# Reading a nanobody interface on an ester cyclase

The surface this nanobody covers combines helices and loops, with hydrophobic side chains lying among charged ones. It belongs to an ester cyclase from the PVC group of bacteria, and the sequence may represent just one domain.

Target: MSEANKALVRRYYAEAMGDLSGIGQLVTNTFVDHHMPPDLPPGPEGVRRFFKDVLGGIFSGLKIEIEFMLAEGDKVDCHFVVTVKHIGDFGDIKARGNVIHLPAISTFRIENGKLAEAWEIYDKDSLLQQMRA

Starting nanobody: QVQLVESGGGLVQAGASLRLSCAASGSFNSLIIYEMGWYRQAPGKQRELVAAIVSVNGRRNYADSVKGRFTISRDRAKNMVYLQMNSLKPEDTAVYYCNFLLALMGLIVGSWGQGTQVTVSS

Predicted starting complex, target first:
Amino acid sequence: MSEANKALVRRYYAEAMGDLSGIGQLVTNTFVDHHMPPDLPPGPEGVRRFFKDVLGGIFSGLKIEIEFMLAEGDKVDCHFVVTVKHIGDFGDIKARGNVIHLPAISTFRIENGKLAEAWEIYDKDSLLQQMRA
Amino acid sequence: QVQLVESGGGLVQAGASLRLSCAASGSFNSLIIYEMGWYRQAPGKQRELVAAIVSVNGRRNYADSVKGRFTISRDRAKNMVYLQMNSLKPEDTAVYYCNFLLALMGLIVGSWGQGTQVTVSS
Repeated sequence: MSEANKALVRRYYAEAMGDLSGIGQLVTNTFVDHHMPPDLPPGPEGVRRFFKDVLGGIFSGLKIEIEFMLAEGDKVDCHFVVTVKHIGDFGDIKARGNVIHLPAISTFRIENGKLAEAWEIYDKDSLLQQMRA
Repeated sequence: QVQLVESGGGLVQAGASLRLSCAASGSFNSLIIYEMGWYRQAPGKQRELVAAIVSVNGRRNYADSVKGRFTISRDRAKNMVYLQMNSLKPEDTAVYYCNFLLALMGLIVGSWGQGTQVTVSS
């Protein structure tokens, strides 16, 4: 179960870096990430719209490098580094093509062999500083 | 880039009403709008919240000094926000600023308008 749950998280991020065509096999129809816009639909559609429309409007070249994962029960913690290029304005922050490197931790809850819920932690000040550099 | 333009300010007598409008223009993804609101700044004072509306659930918040007199509303399709100001008092005199708060993965960043003057004479 632990290794299967970790493999599920690896596939999720592989889909995020790709075309997301397989995401429906990885997340439940009610999947929620608490750091995605709350107006997004749950499940695979919300994930696709988040990566393609929301993030894709601000960042390009998404690269996710997993450093390590810890699994216990129905949870997986994933420590990773996100690399993106800042290509779209975000509020008063103008895009200037900066390359951003952002360490982050995601926690996933697994339900019936699929991702059901997620939480995110990252350094907001670092992200803001890199976007404004 | 997002540009916010306020309108509807002016000079009125105490007891009168005004309606402020704020239009958002430029390209942006409306899915990241977290909150829309109105702030005001009187000469020599700090900018203060007047009214705000949370995008996802429509919950409204008002400063105590304007409760019962001011009403915030929105048009989600047009990315417009309005402030109906009734029973205006001289202490409502200020520059009123429109504000949109945008949220991305918990990072909150604001966009501000240039402001519109409201002057209430006794």

All structures and outcomes here are computed, and no experiment has confirmed them. Residues are numbered sequentially along each chain, without an antibody numbering scheme. Every mutation is in the binder, and each variant is built on and compared with the template, the best design so far.

At the outset, the binder's CDR1 loop sets Leu31 against target Asp39, Leu40 and Val54, while framework Arg76 forms a salt bridge with Asp39. Binder Ile32 and several CDR3 side chains gather around target Phe90.

## The CDR1 loop and the flank of CDR3

What happens with asparagine in place of Leu31, valine in place of Ile32 and tryptophan in place of Val109?

Prediction: The variant underperforms in silico. The old side chains all make hydrophobic contacts, Val109 with target Phe90 and Ile93. The model cannot place the new binder reliably, so the three effects cannot be separated.

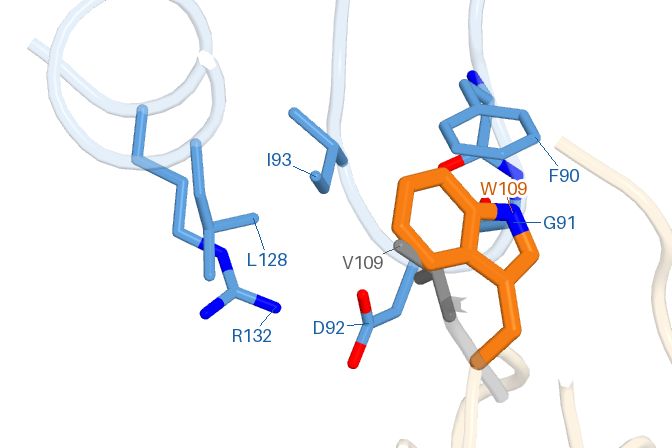
Tryptophan (orange) in place of Val109 (gray), overlaid on the earlier pose near target Phe90 and Ile93 (blue). Here and below, any dashes link polar atoms that lie close in one sampled model; some don't hold up in repeat predictions, and the text doesn't count them.

How about glutamine in place of Asn29, threonine in place of Arg60 and alanine in place of Val109?

Prediction: This variant is superior by the score and becomes the template. Ala109 still meets target Phe90 and Ile93, so a methyl group seems sufficient there. Position 29 only skims the target, and position 60 has no lasting contact before or after. Binder Leu104 trades target Phe59 for Val54, but nothing clearly accounts for the gain.

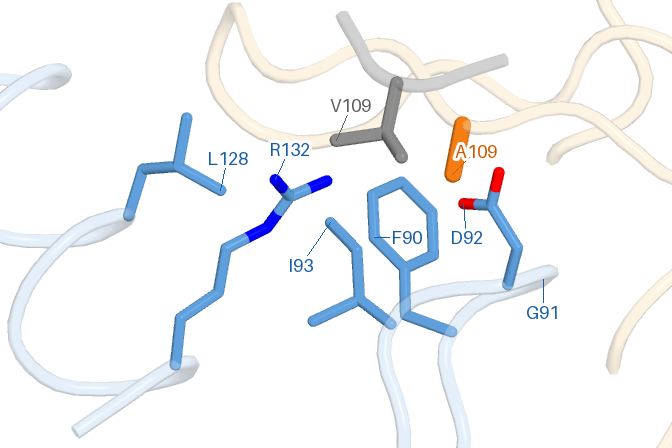
Alanine in place of Val109, with target Phe90 and Ile93.

Does CDR1 accept proline in place of Ile32?

Prediction: Predicted affinity falls steeply. Isoleucine rests against target Phe90, which proline merely grazes, and neighboring binder Leu31 loses target Leu40 and Val54. Proline's ring constrains the backbone, so it may distort the loop as well as shorten its reach.

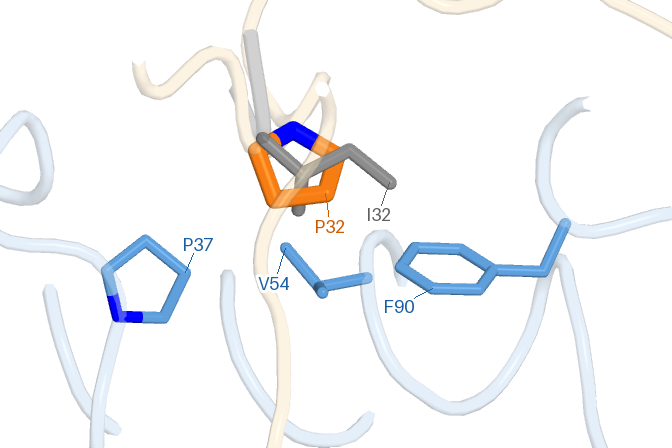
Proline in place of Ile32, with target Pro37, Val54 and Phe90.

What follows from tyrosine in place of Leu31, glycine in place of Val56, isoleucine in place of Leu107 and aspartate in place of Gly110?

Prediction: The design is more likely to bind, by the model, and all four mutations enter the template. Tyr31 keeps leucine's contacts with target Leu40, Arg49 and Val54, adds Pro37 and Asp39, and hydrogen-bonds to Arg49. A ring with a polar tip plausibly suits this mixed patch.

Ile107 adds target Leu128 to Phe90, Lys124 and Leu127, while Gly56 gives up only a glancing contact. Asp110 retains a backbone hydrogen bond to target Asp92, though it brings like charges close. The credit belongs to the set.

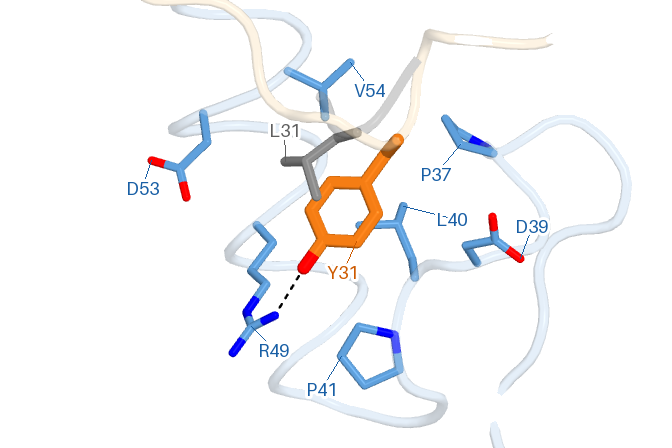
Tyrosine in place of Leu31, with target Pro37, Asp39, Leu40, Arg49 and Val54.

Now, what of isoleucine in place of Phe28, asparagine in place of Tyr31, valine in place of Ala109 and glycine in place of Asp110?

Prediction: The combination is expected to hurt badly. Asn31 hydrogen-bonds to target Asp39 but loses Arg49 and Val54, a possible cause. Position 28 stays out of steady contact, position 109 keeps its partners, and removing the charge at 110 does not rescue the variant.

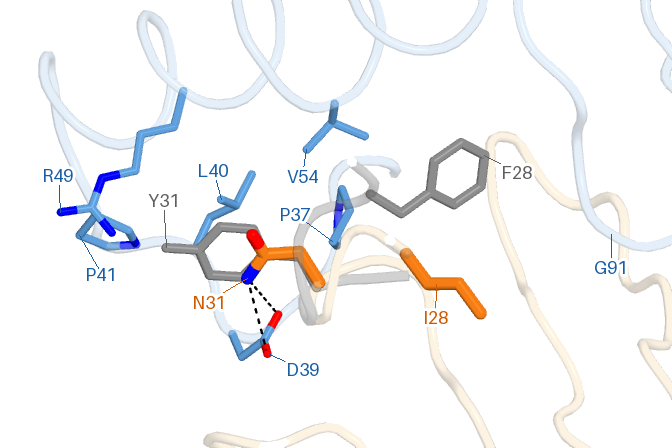
Asparagine in place of Tyr31 and isoleucine in place of Phe28, with target Asp39, Arg49 and Val54.

## The tip of CDR3 and its neighbors

Is methionine in place of Leu104 a neutral exchange?

Prediction: It is far inferior by the score. Leucine bridges target Pro37, Val54 and Phe90, whereas methionine keeps Phe90 and reaches Ile58, Phe59 and Met131. The binder repositions, and its Tyr31 loses target Pro37, Asp39 and Leu40. Both side chains are hydrophobic, so shape seems to matter.

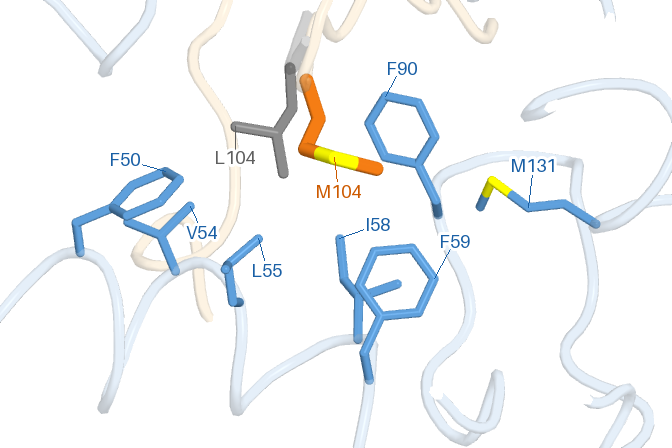
Methionine in place of Leu104, with target Val54, Ile58, Phe59, Phe90 and Met131.

What do leucine in place of Phe28, threonine in place of Ile32 and valine in place of Ile107 do together?

Prediction: Binding becomes much less likely, by the model. The more polar Thr32 leaves target Phe90, the shorter Val107 loses target Lys124, and binder Arg76 gives up its salt bridge. Position 28 remains unengaged. Thinner packing may be responsible.

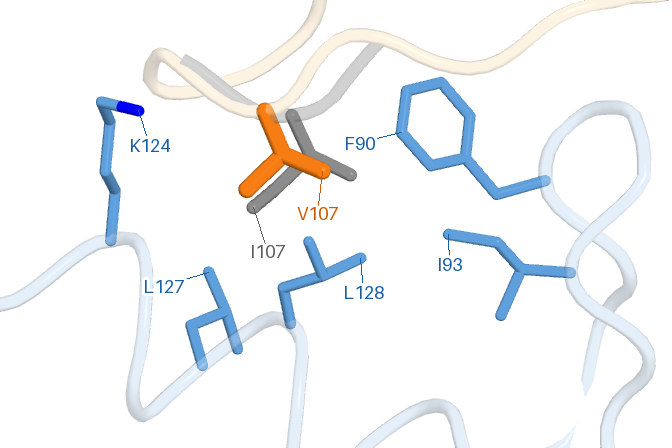
Valine in place of Ile107, with target Phe90, Lys124, Leu127 and Leu128.

How does the binder fare with asparagine in place of Tyr31, phenylalanine in place of Leu102, glutamate in place of Gly106 and tyrosine in place of Asp110?

Prediction: It underperforms in silico by a wide margin. Phe102 adds target Gly91 to Phe90, Glu106 hydrogen-bonds to target His35, and Tyr110 keeps the backbone bond. Asn31, however, only brushes the patch that tyrosine covers, a loss that may outweigh the new contacts.

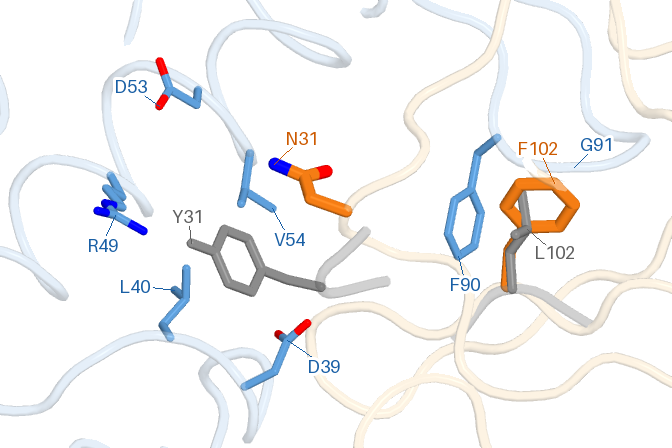
Asparagine in place of Tyr31 and phenylalanine in place of Leu102, with target Asp39, Arg49, Phe90 and Gly91.

Can CDR3 take phenylalanine in place of Leu102, arginine in place of Leu104, methionine in place of Gly106 and leucine in place of Ser111?

Prediction: Predicted affinity drops sharply. No dependable arrangement emerges. Gly106 and Ser111 hardly engage the target in the template, but Leu104 lies among nonpolar groups, making arginine's charge one suspect.

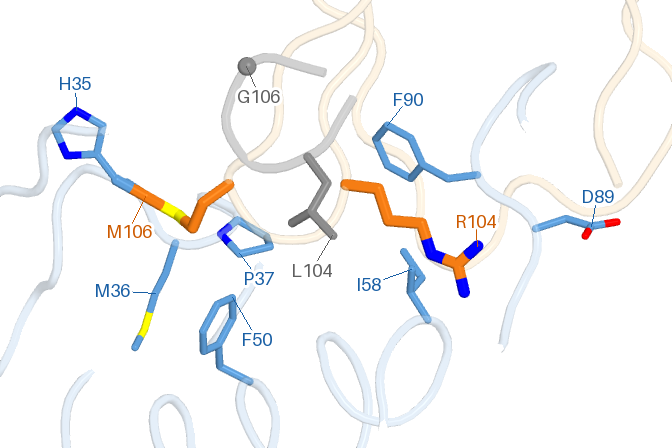
Arginine in place of Leu104 and methionine in place of Gly106, with target His35, Pro37, Phe50 and Phe90.

And isoleucine in place of Leu102, valine in place of Leu104 and tyrosine in place of Ile107?

Prediction: The score rates this variant far inferior. All three original side chains touch target Phe90, and with them reshaped the model finds no convincing way to dock the binder.

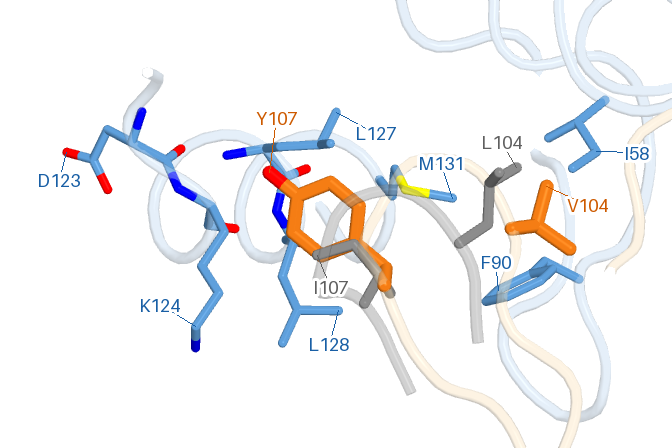
Tyrosine in place of Ile107 and valine in place of Leu104, overlaid on the earlier pose near target Phe90 and Leu127.

What does tyrosine in place of Ile107 do alone?

Prediction: It is expected to hurt severely. The binder's placement again becomes uncertain, so this mutation could by itself explain the preceding result. Isoleucine fits among target Phe90, Lys124, Leu127 and Leu128, where a rigid ring with a hydroxyl probably lacks room.

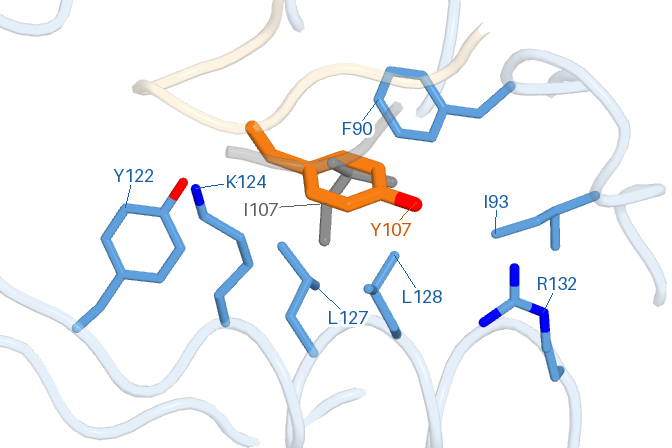
Tyrosine in place of Ile107, with target Phe90, Lys124, Leu127 and Leu128.

What about tyrosine in place of both Phe28 and Gln29, tryptophan in place of Ile107 and arginine in place of Asp110?

Prediction: The variant is much less likely to bind, by the model. Arginine could in principle pair with target Asp92, but there is no trustworthy complex to show it. Crowding by Trp107 would fit the tyrosine result at that position, although the other mutations may contribute.

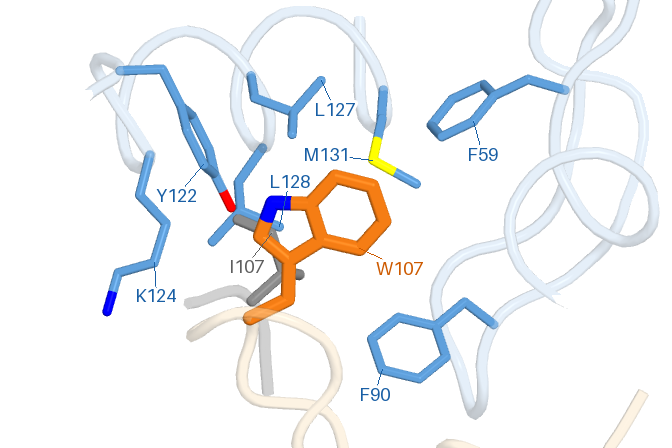
Tryptophan in place of Ile107, with target Phe90, Tyr122, Leu127 and Leu128.

## Around target Phe90 and the Arg49 patch

Where do phenylalanine in place of Tyr31, arginine in place of Leu102, serine in place of Gly106 and leucine in place of Ala109 lead?

Prediction: They lead to a large fall in predicted affinity. The binding geometry is unresolved. Phe31 lacks a hydroxyl to offer target Arg49, while Arg102 brings charge and Leu109 bulk to positions facing target Phe90. Any of these could matter.

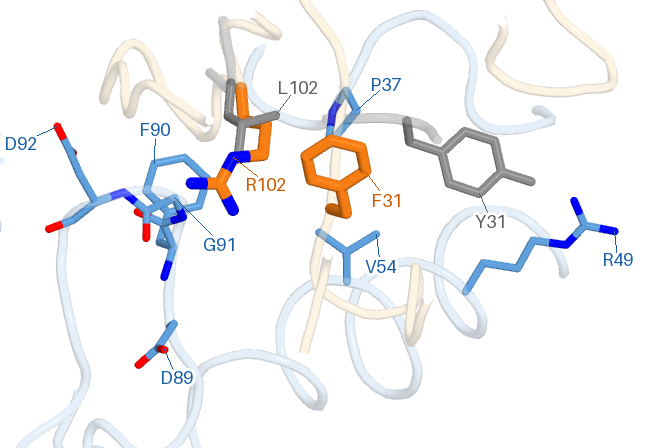
Phenylalanine in place of Tyr31 and arginine in place of Leu102, overlaid on the earlier pose near target Arg49 and Phe90.

Does tyrosine in place of Ile108 make a difference?

Prediction: The variant outperforms the template in silico and replaces it. Both side chains make only marginal contact with target Phe90 and Ile93, so the contacts do not explain this gain.

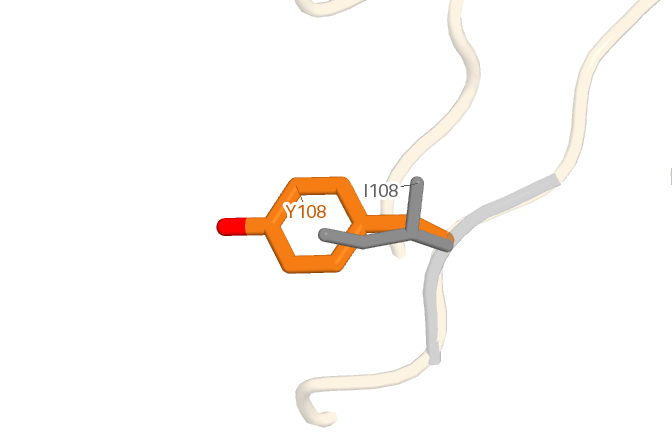
Tyrosine in place of Ile108, with no target residue near enough to be drawn.

What comes of glutamine in place of Leu104?

Prediction: It is expected to hurt greatly. The model no longer settles on a binding mode. Glutamine is close to leucine in size, but its amide needs hydrogen-bond partners that the nonpolar side chains of target Pro37, Val54 and Phe90 cannot supply, a likely reason.

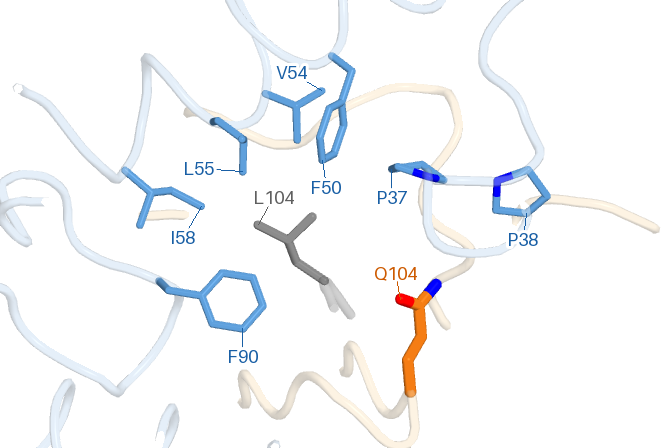
Glutamine in place of Leu104, overlaid on the earlier pose near target Pro37, Val54 and Phe90.

How do phenylalanine in place of Tyr31, isoleucine in place of Leu102 and methionine in place of Ile107 compare?

Prediction: Together they are far inferior by the score. The binder sits differently, with Phe31 leaving the target's Arg49 patch for Ile58 and Phe90. Ile102 keeps Phe90, and Met107 trades target Lys124 for Met131. Binder Ile32 loses Phe90 and Arg76 its salt bridge. Tyrosine's hydroxyl may help fix the orientation, but it is not tested alone.

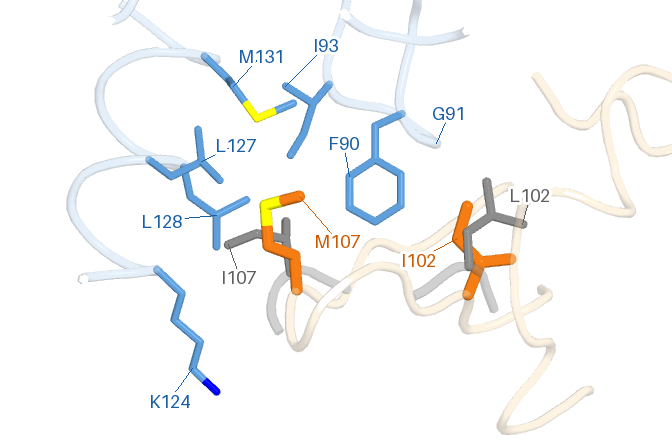
Methionine in place of Ile107 and isoleucine in place of Leu102, with target Phe90, Leu127 and Met131.

What happens with asparagine in place of both Gln29 and Tyr31, plus alanine in place of Leu102?

Prediction: Predicted affinity falls. Asn29 loosens its contact with target Asp53, while Ala102 still touches target Phe90. Asn31 hydrogen-bonds to the Asp53 backbone and keeps target Val54, but abandons the rest of tyrosine's patch, which may explain the decline.

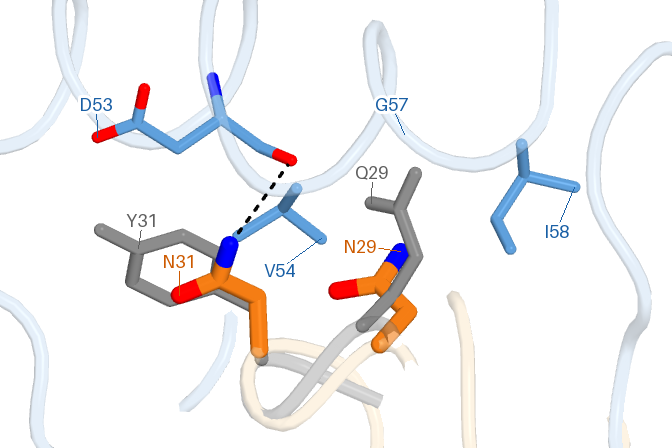
Asparagine in place of Tyr31 and Gln29, with the old binder overlaid on the new pose near target Asp53 and Val54.

## The whole interface

The best design is the template carrying Tyr108, along with the earlier Gln29, Tyr31, Gly56, Thr60, Ile107, Ala109 and Asp110. It far outperforms the starting nanobody in silico, though its modelled interface is only moderately confident.

Its sequence: QVQLVESGGGLVQAGASLRLSCAASGSFQSYIIYEMGWYRQAPGKQRELVAAIVSGNGRTNYADSVKGRFTISRDRAKNMVYLQMNSLKPEDTAVYYCNFLLALMGIYADSWGQGTQVTVSS

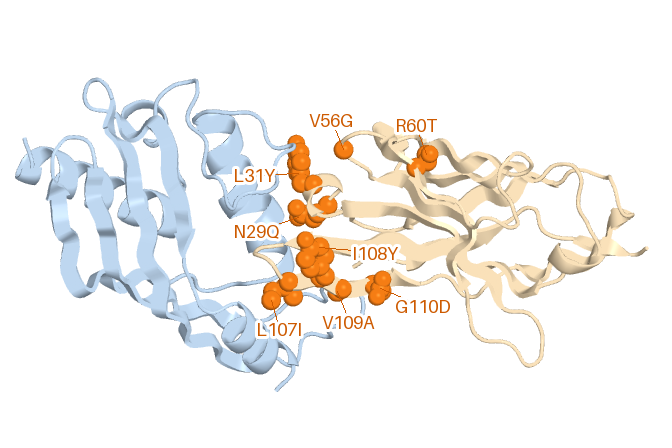
The final complex, with the target pale blue, the binder pale orange and side chains that differ from the start as orange spheres.

The predictions favor aliphatic side chains around target Phe90, supplied by binder Ile32, Leu102, Leu104, Ile107 and Ala109. Position 104 prefers leucine to methionine or glutamine, and position 107 prefers isoleucine to tyrosine. Binder Met105 extends this surface to target Tyr122 and Leu127, and its backbone hydrogen-bonds to Tyr122.

On the mixed patch, they favor binder Tyr31 spanning target Pro37 to Val54 and bonding to Arg49, with binder Arg76 pairing with target Asp39. Tyrosine is also favored at binder position 108, for no evident reason.

In the binder, they argue against proline at 32, an aromatic ring at 107 and a polar side chain at 104. Less firmly, since other mutations always come along, they disfavor replacing Tyr31 or putting a large side chain at 109.